# Minibinder design against a Bacteroidales HD domain-containing protein

The target is an HD domain-containing protein from Bacteroidales, possibly one domain of a longer chain. Its site is a largely hydrophobic helical surface beside a polar pocket lined with basic residues.

Target sequence: MTPNDSTSPTVRYKLSPEEEDRLVEAEFQDVLAGYLSSNHRKKVEIIERAFRFAKEAHKGIRRRSGEPYILHPIAVAKIASQEIGLGSTSICAALLHDVVEDTEYTVEDIEQHFGKKIAQLVAGLTKISGGIFGDKASAQAENFRKLLLTMGEDIRVVLIKMADRLHNMRT

Starting binder, 70 residues: MDEEFIKELIEEEDDDDDEQDKIKYIIAKMIYALIAFQTDMSSSEQKKFYEKLLIEAIKVLKKFIKGDDD

The predicted pose of the binder on its target:
């Protein structure tokens, strides 16, 4: 929507599609900057593929604030790379963590594109989303047991979900 | 009494393998409590305190990652 008249510029209510895309791309470059500044191996290509896959999968989906939904997985990945210092496997899983939950893609699709490790992390993240990290599910011993079992299998699932919660607390 | 309770806790912490499991269990309890009460926080000071606790829990749990995550 354009401003009502040519003399009354709109204060930053809404970005054009081109401005939104530049914002999305810039936020992703921050994820890469955090990763490249770490001691991890430089597996940039798989991270870029995960970002592109997630961006396409969330195409047209908006947050309640009106922003492109892809900005949420990017923000979680940014915490994973910059604040926690996780490597490429976890960064990819952070970028992809809502794809199975929110789209028609399956864990099998993720495995085909990204391999077994990343698919297992995404599956684990999907599994615990309904537990203590989800809605007001009861504080039953079963939800706590799921957390303990997840920590025993691969702690990275819990770490990525905590990054998700950090982003949600900040917004 | 408090002294007897503390003595029981100390005696249970002598085993190294049990100590690491106790640390994981305590961290899991902290995470569970933080997440369960997160939606009830009303002040920015409470949110800031819980964010700090969550970050500290993350730093501890990171030590249990197997391999280089690449």
């Amino acid at each position: 929507m354009t401003p009502n008249d040519s003399t009354s510029p709109t204060v930053r209510y809404k970005l054009s599609p081109e401005e939104e895309d530049r914002l999305v791309e810039a936020e992703f470059q921050d994820v890469l900057a955090g990763y490249l500044s770490s001691n991890h191996r430089k597996k940039v290509e798989i991270i870029e593929r995960a970002f592109r896959f997630a961006k396409e999968a969330h195409k047209g989906i908006r947050r309640r604030s009106g922003e492109p939904y892809i900005l949420h997985p990017i923000a979680v990945a940014k915490i994973a790379s910059q604040e926690i210092g996780l490597g490429s496997t976890s960064i990819c899983a952070a970028l992809l963590h809502d794809v199975v939950e929110d789209t028609e893609y399956t864990v099998e699709d993720i495995e085909q594109h990204f391999g077994k490790k990343i698919a297992q992390l995404v599956a684990g993240l999907t599994k615990i989303s309904g537990g203590i990290f989800g809605d007001k599910a009861s504080a039953q011993a079963e939800n706590f047991r799921k957390l303990l079992l997840t920590m025993g299998e691969d702690i990275r699932v819990v770490l990525i979900k905590m990054a998700d919660r950090l982003h949600n607390m900040r917004t | 009494m408090d002294e007897e309770f503390i003595k029981e806790l100390i005696e249970e912490e002598d085993d190294d393998d049990d100590e690491q499991d106790k640390i994981k269990y305590i961290i899991a309890k902290m995470i569970y409590a933080l997440i369960a009460f997160q939606t009830d926080m009303s002040s920015s000071e409470q949110k800031k305190f819980y964010e700090k606790l969550l970050i500290e829990a993350i730093k501890v749990l990171k030590k249990f990652i197997k391999g280089d995550d690449d």

The binder's second and third helices cover the hydrophobic surface, and its acidic tail reaches the pocket. All structures and binding effects here come from computation, not experiment. Each design is made from, and compared with, the best so far, called the template. Changed residues are the binder's, and the partners they touch are the target's.

Design 1. I58V/L61G/D70T alters the third helix and tail. I58 touches target I84, L159 and M162, L61 touches I155, and D70 hydrogen-bonds to target Y35, H40 and S88. Compared with the template, this binder shows a predicted loss of affinity. It cannot be placed reliably on the target; reduced hydrophobic bulk and lost charge may both contribute.

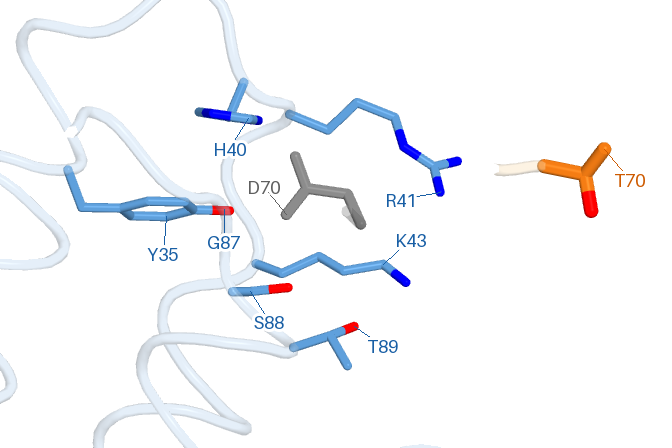
D70T overlaid on the template's pose near target Y35, H40 and S88, with the old side chain gray, the new one orange and target residues blue. Only one of the repeated predictions is pictured each time, with dashes for its possible hydrogen bonds; the description keeps to bonds found in a majority of the models.

Design 2. L54W/L61V replaces third-helix leucines that rest against target M162 and L166, and against I155, respectively. Following these changes, the binder is expected to bind less tightly. Its placement is uncertain, but tryptophan may be too large, or valine too short.

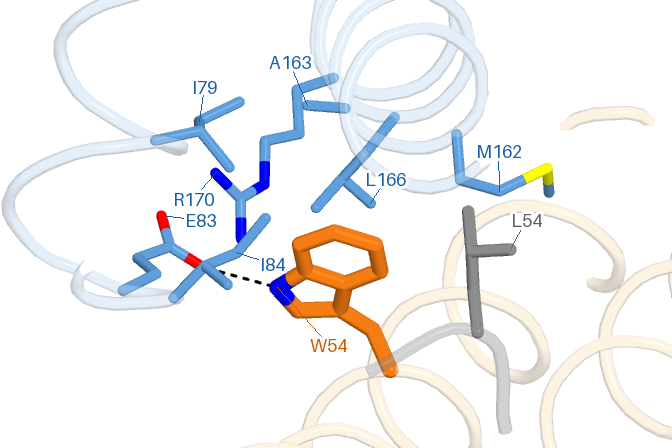
L54W near target I84, M162 and L166.

Design 3. K29I/Q38Y/I55A spans both contacting helices. K29 touches target F144, Q38 hydrogen-bonds to R165, and I55 meets L166. The predicted effect on binding is a decrease. With no dependable model of the complex, the cause is unresolved.

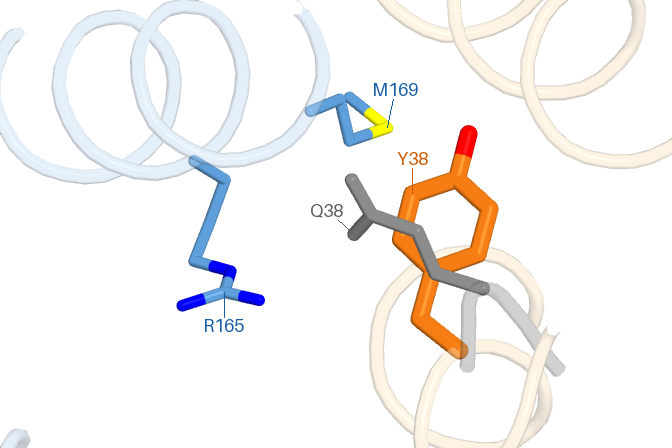
Q38Y beside target R165 and M169.

Design 4. D68L/D69H/D70T rewrites the tail. D68 grazes target R41, D69 forms a salt bridge with R156 and hydrogen bonds along G87 to S90, and D70 lies against H40, R41 and K43. As a result of these changes, computed affinity decreases. No clear binding mode emerges, plausibly because the basic pocket loses its acidic partners.

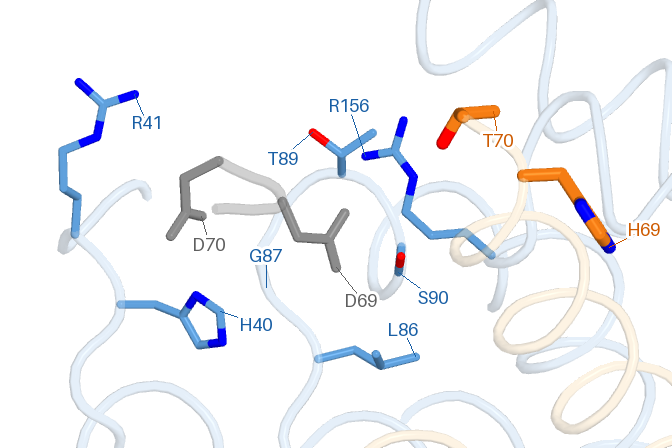
D69H and D70T overlaid on the template's pose near target H40, S90 and R156.

Design 5. A28I/D70Q changes a second-helix alanine touching target F144 and M151, along with the terminal aspartate in the pocket. In the template, the pair seems unfavorable to predicted binding. The new contacts are uncertain, and loss of the side-chain charge at 70 is one possible cause.

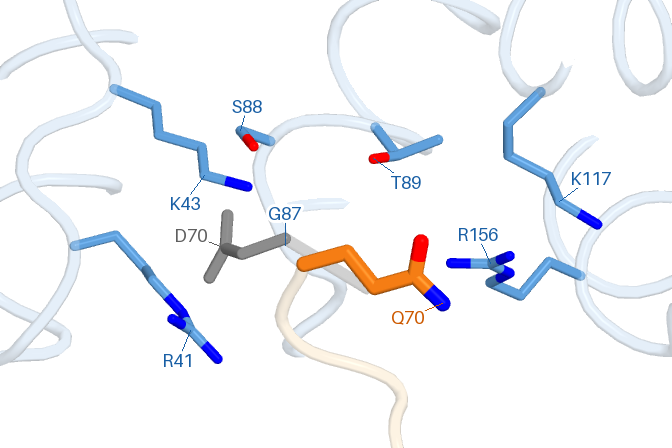
D70Q near target R41, K43 and S88.

Design 6. Y32F/I65A/D70N again alters D70 in the pocket. Y32, in the second helix, touches target I132 and F144 and hydrogen-bonds to the A139 backbone, while loop residue I65 meets I155, R156 and L159. The combination weakens modelled binding. There is no trustworthy pose to show which change matters.

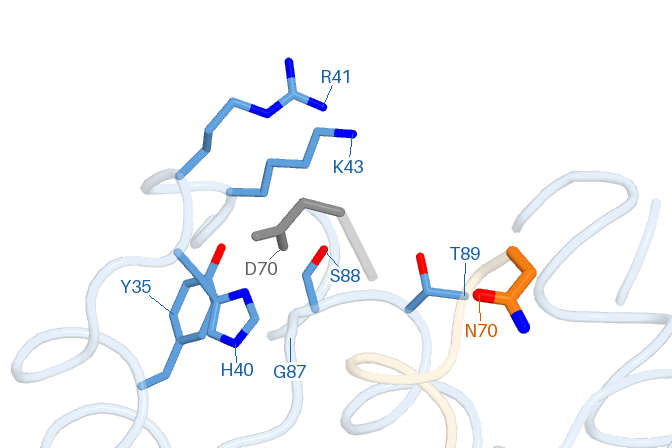
D70N overlaid on the template's pose near target Y35, H40 and S88.

Design 7. L61E changes only the leucine against target I155. Relative to the template, the binder shows lower predicted affinity. Its position is unresolved, but a carboxylate probably suits this hydrophobic patch poorly, since burying a charge costs its hydration.

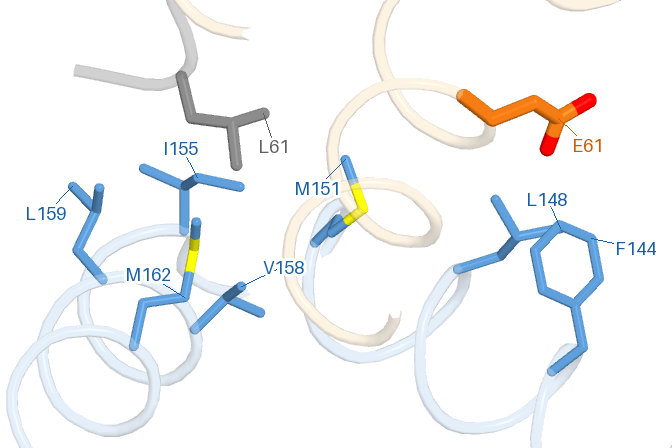
L61E overlaid on the template's pose near target M151, I155 and L159.

Design 8. I58L/L61K/D70L replaces residues touching target I84, L159 and M162 (I58), I155 (L61) and the pocket (D70). The binder is then expected to hold the target less tightly. No reliable pose results; a charge at 61 and a nonpolar residue at 70 could each mismatch their surroundings.

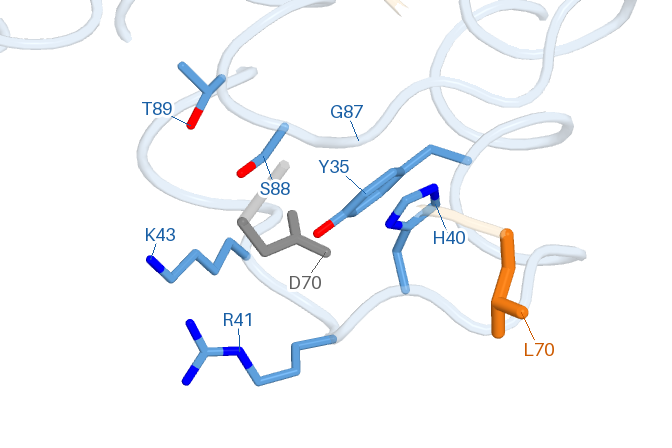
D70L overlaid on the template's pose near target H40, R41 and K43.

Design 9. L61Y puts an aromatic ring where leucine meets target I155. The computed effect is a decrease in binding. The contacts cannot be assigned, though tyrosine may be too bulky or polar here.

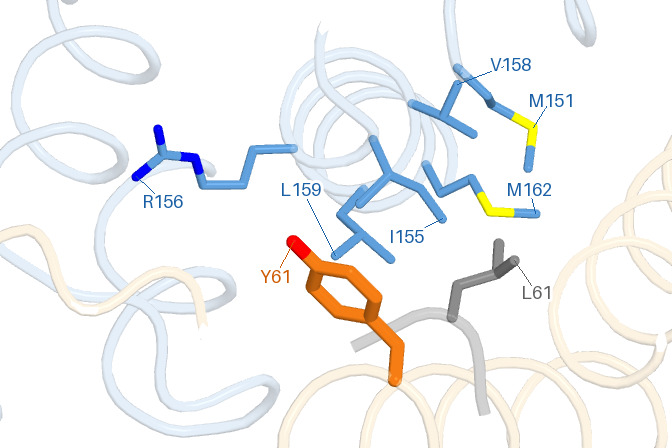
L61Y among target I155, V158 and L159.

Design 10. D69S replaces the tail aspartate that pairs with target R156 and hydrogen-bonds to S90. As a result, predicted affinity falls. The binder has no well-defined placement, suggesting that a short, neutral hydroxyl cannot stand in for this carboxylate.

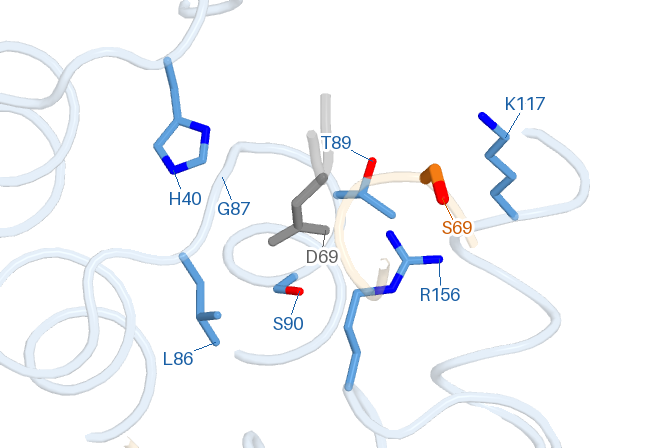
D69S overlaid on the template's pose near target G87, S90 and R156.

Design 11. I35Y changes a second-helix residue touching target I132 and F133. It appears favorable to predicted binding, and this design becomes the template. The tyrosine lies against F133 and R165, binder L54 also reaches R165, and binder D70 stops resting against R41. The longer ring probably helps by spanning an aromatic neighbor and an arginine.

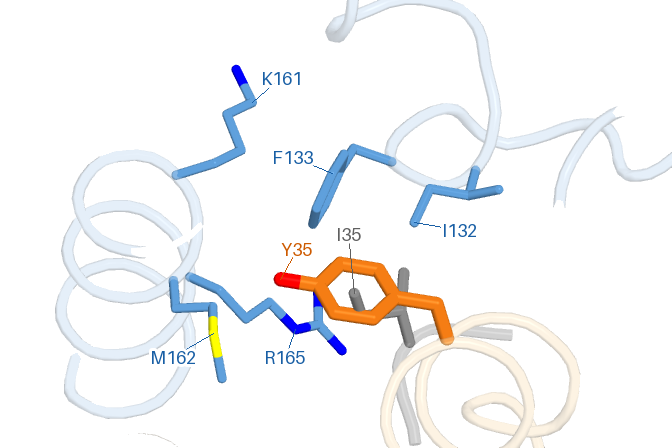
I35Y near target I132, F133 and R165.

Design 12. K29W/D68H/D69H replaces the lysine against target F144 and two aspartates, which in this template form salt bridges with R41 and R156, respectively. The set greatly weakens modelled binding. No credible pose remains. Losing both salt bridges is a likely cause, consistent with D69S, though the tryptophan may contribute.

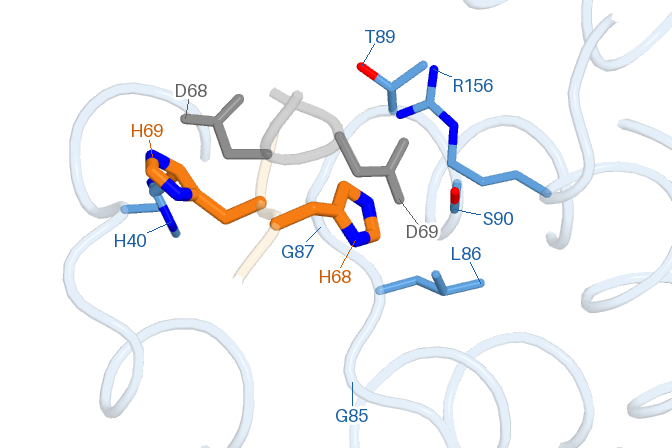
D69H and D68H near target H40, S90 and R156.

Design 13. E51Y/L61M alters the third helix, where E51 touches target L166 and pairs with R170, and L61 meets I155 and M162. Against the template, the binder shows a predicted loss of affinity. Y51 touches L166 and M169 and hydrogen-bonds to R170, while M61 adds V158 and L159. These gains may not repay the lost salt bridge and the contacts given up by binder A28, Y32 and I58.

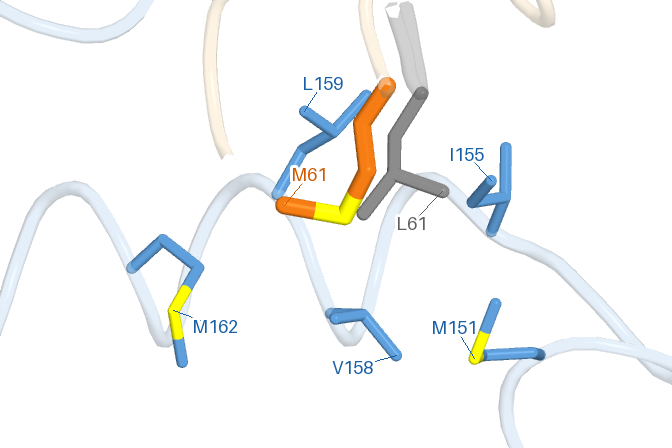
L61M among target I155, V158, L159 and M162.

Design 14. A28L/Y32F/I58L alters the hydrophobic face. A28 touches target F144, L147 and M151; Y32 meets I132 and F144 and hydrogen-bonds to the Q140 backbone; I58 contacts I84, L159 and M162. Following these changes, the binder is expected to bind far more tightly, and it becomes the template. L28 adds L148, F32 sits against F133, F144 and L147, and L58 keeps the same partners. Binder Y35 gains M162 and M169, and binder T39 gains M169. Fuller nonpolar packing probably explains the result, though no single change can be credited. Y32F and I58L also occur in designs 6 and 8, whose losses may therefore stem from the accompanying changes or the earlier template.

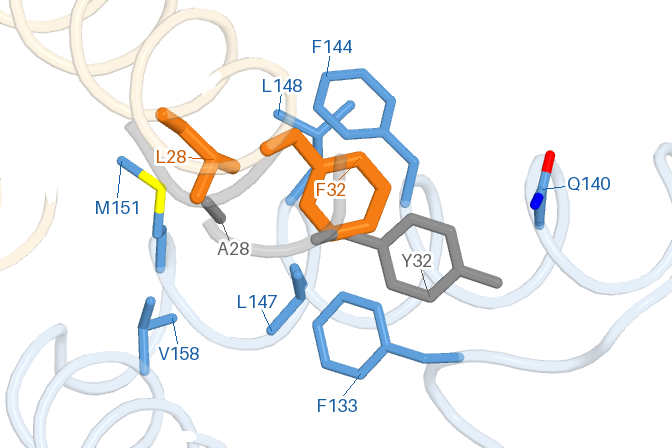
Y32F and A28L near target F133, F144, L147 and L148, with the old binder overlaid on the new pose.

Design 15. Q38A/G67S replaces a glutamine now touching target M169 and a tail glycine with no persistent contact. The predicted effect on binding is an increase, and both changes enter the template. A38 keeps M169, S67 hydrogen-bonds to R156, and nearby contacts shift. The added hydrogen bond may steady the tail, but its effect is not isolated.

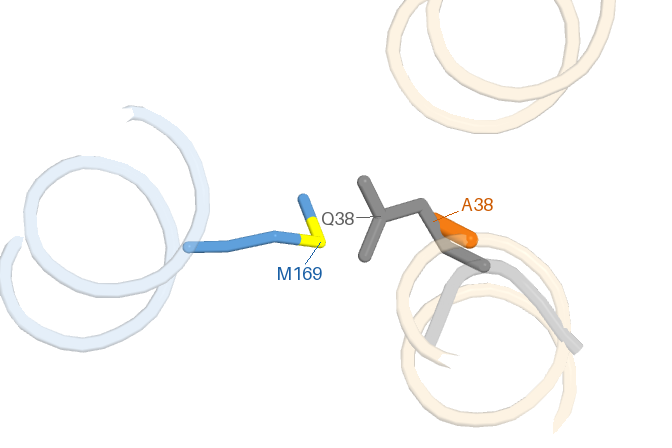
Q38A beside target M169.

Design 16. D2Y/F5I/Y25I alters the first two helices. D2 brushes target R145, F5 has no lasting contact, and Y25 touches F144 and L148. With these changes, computed affinity roughly holds, and the template stays. Y2 and I5 make no stable contact, while I25 keeps only L148. Target F144 also exchanges binder F32 for K29, which may partly compensate.

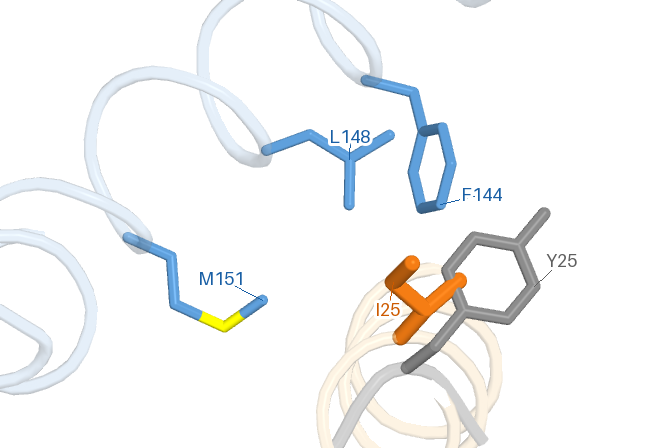
Y25I near target F144, L148 and M151.

Design 17. E12Q/A36L changes first- and second-helix residues that lack regular target contact. The pair seems largely inconsequential for predicted binding and is not kept. Q12 stays out of the interface, L36 reaches target Q140, and binder K29 and F32 gain contacts. These additions may be too peripheral to matter.

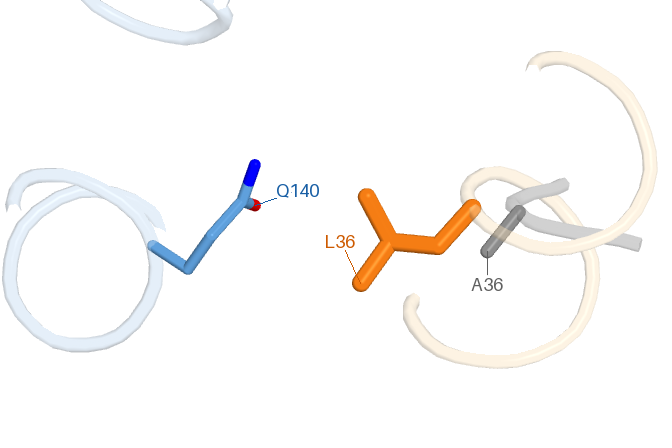
A36L beside target Q140.

The best design overall is design 15, which carries A28L/Y32F/I35Y/Q38A/I58L/G67S. Its interface is modelled with confidence, and its predicted binding is far better than that of the starting binder.

Final sequence: MDEEFIKELIEEEDDDDDEQDKIKYIILKMIFALYAFATDMSSSEQKKFYEKLLIEALKVLKKFIKSDDD

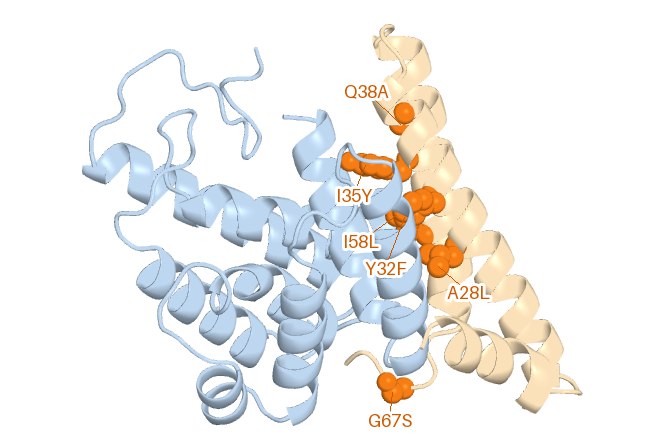
The final complex, with the target pale blue, the binder pale orange and side chains that differ from the start as orange spheres.

The predictions favor a binder with a close-fitting hydrophobic face and an acidic tail. On the second helix, they favor tyrosine at 35 against target F133 and R165. Leucine at 28 and phenylalanine at 32, around target F144, are favored as a group with leucine at 58. On the third helix, binder L54, L58 and L61 cover target I155, L159, M162 and L166, with binder E51 pairing with R170 at the edge.

In the tail, the predictions favor aspartate at 69 for target R156 and S90, and probably aspartate at 70, which is never changed alone. Serine at 67 is favored together with alanine at 38. The clearest things to avoid are removing the charge at 69 and putting glutamate or tyrosine at 61, where every design that replaces the leucine is predicted to bind less well.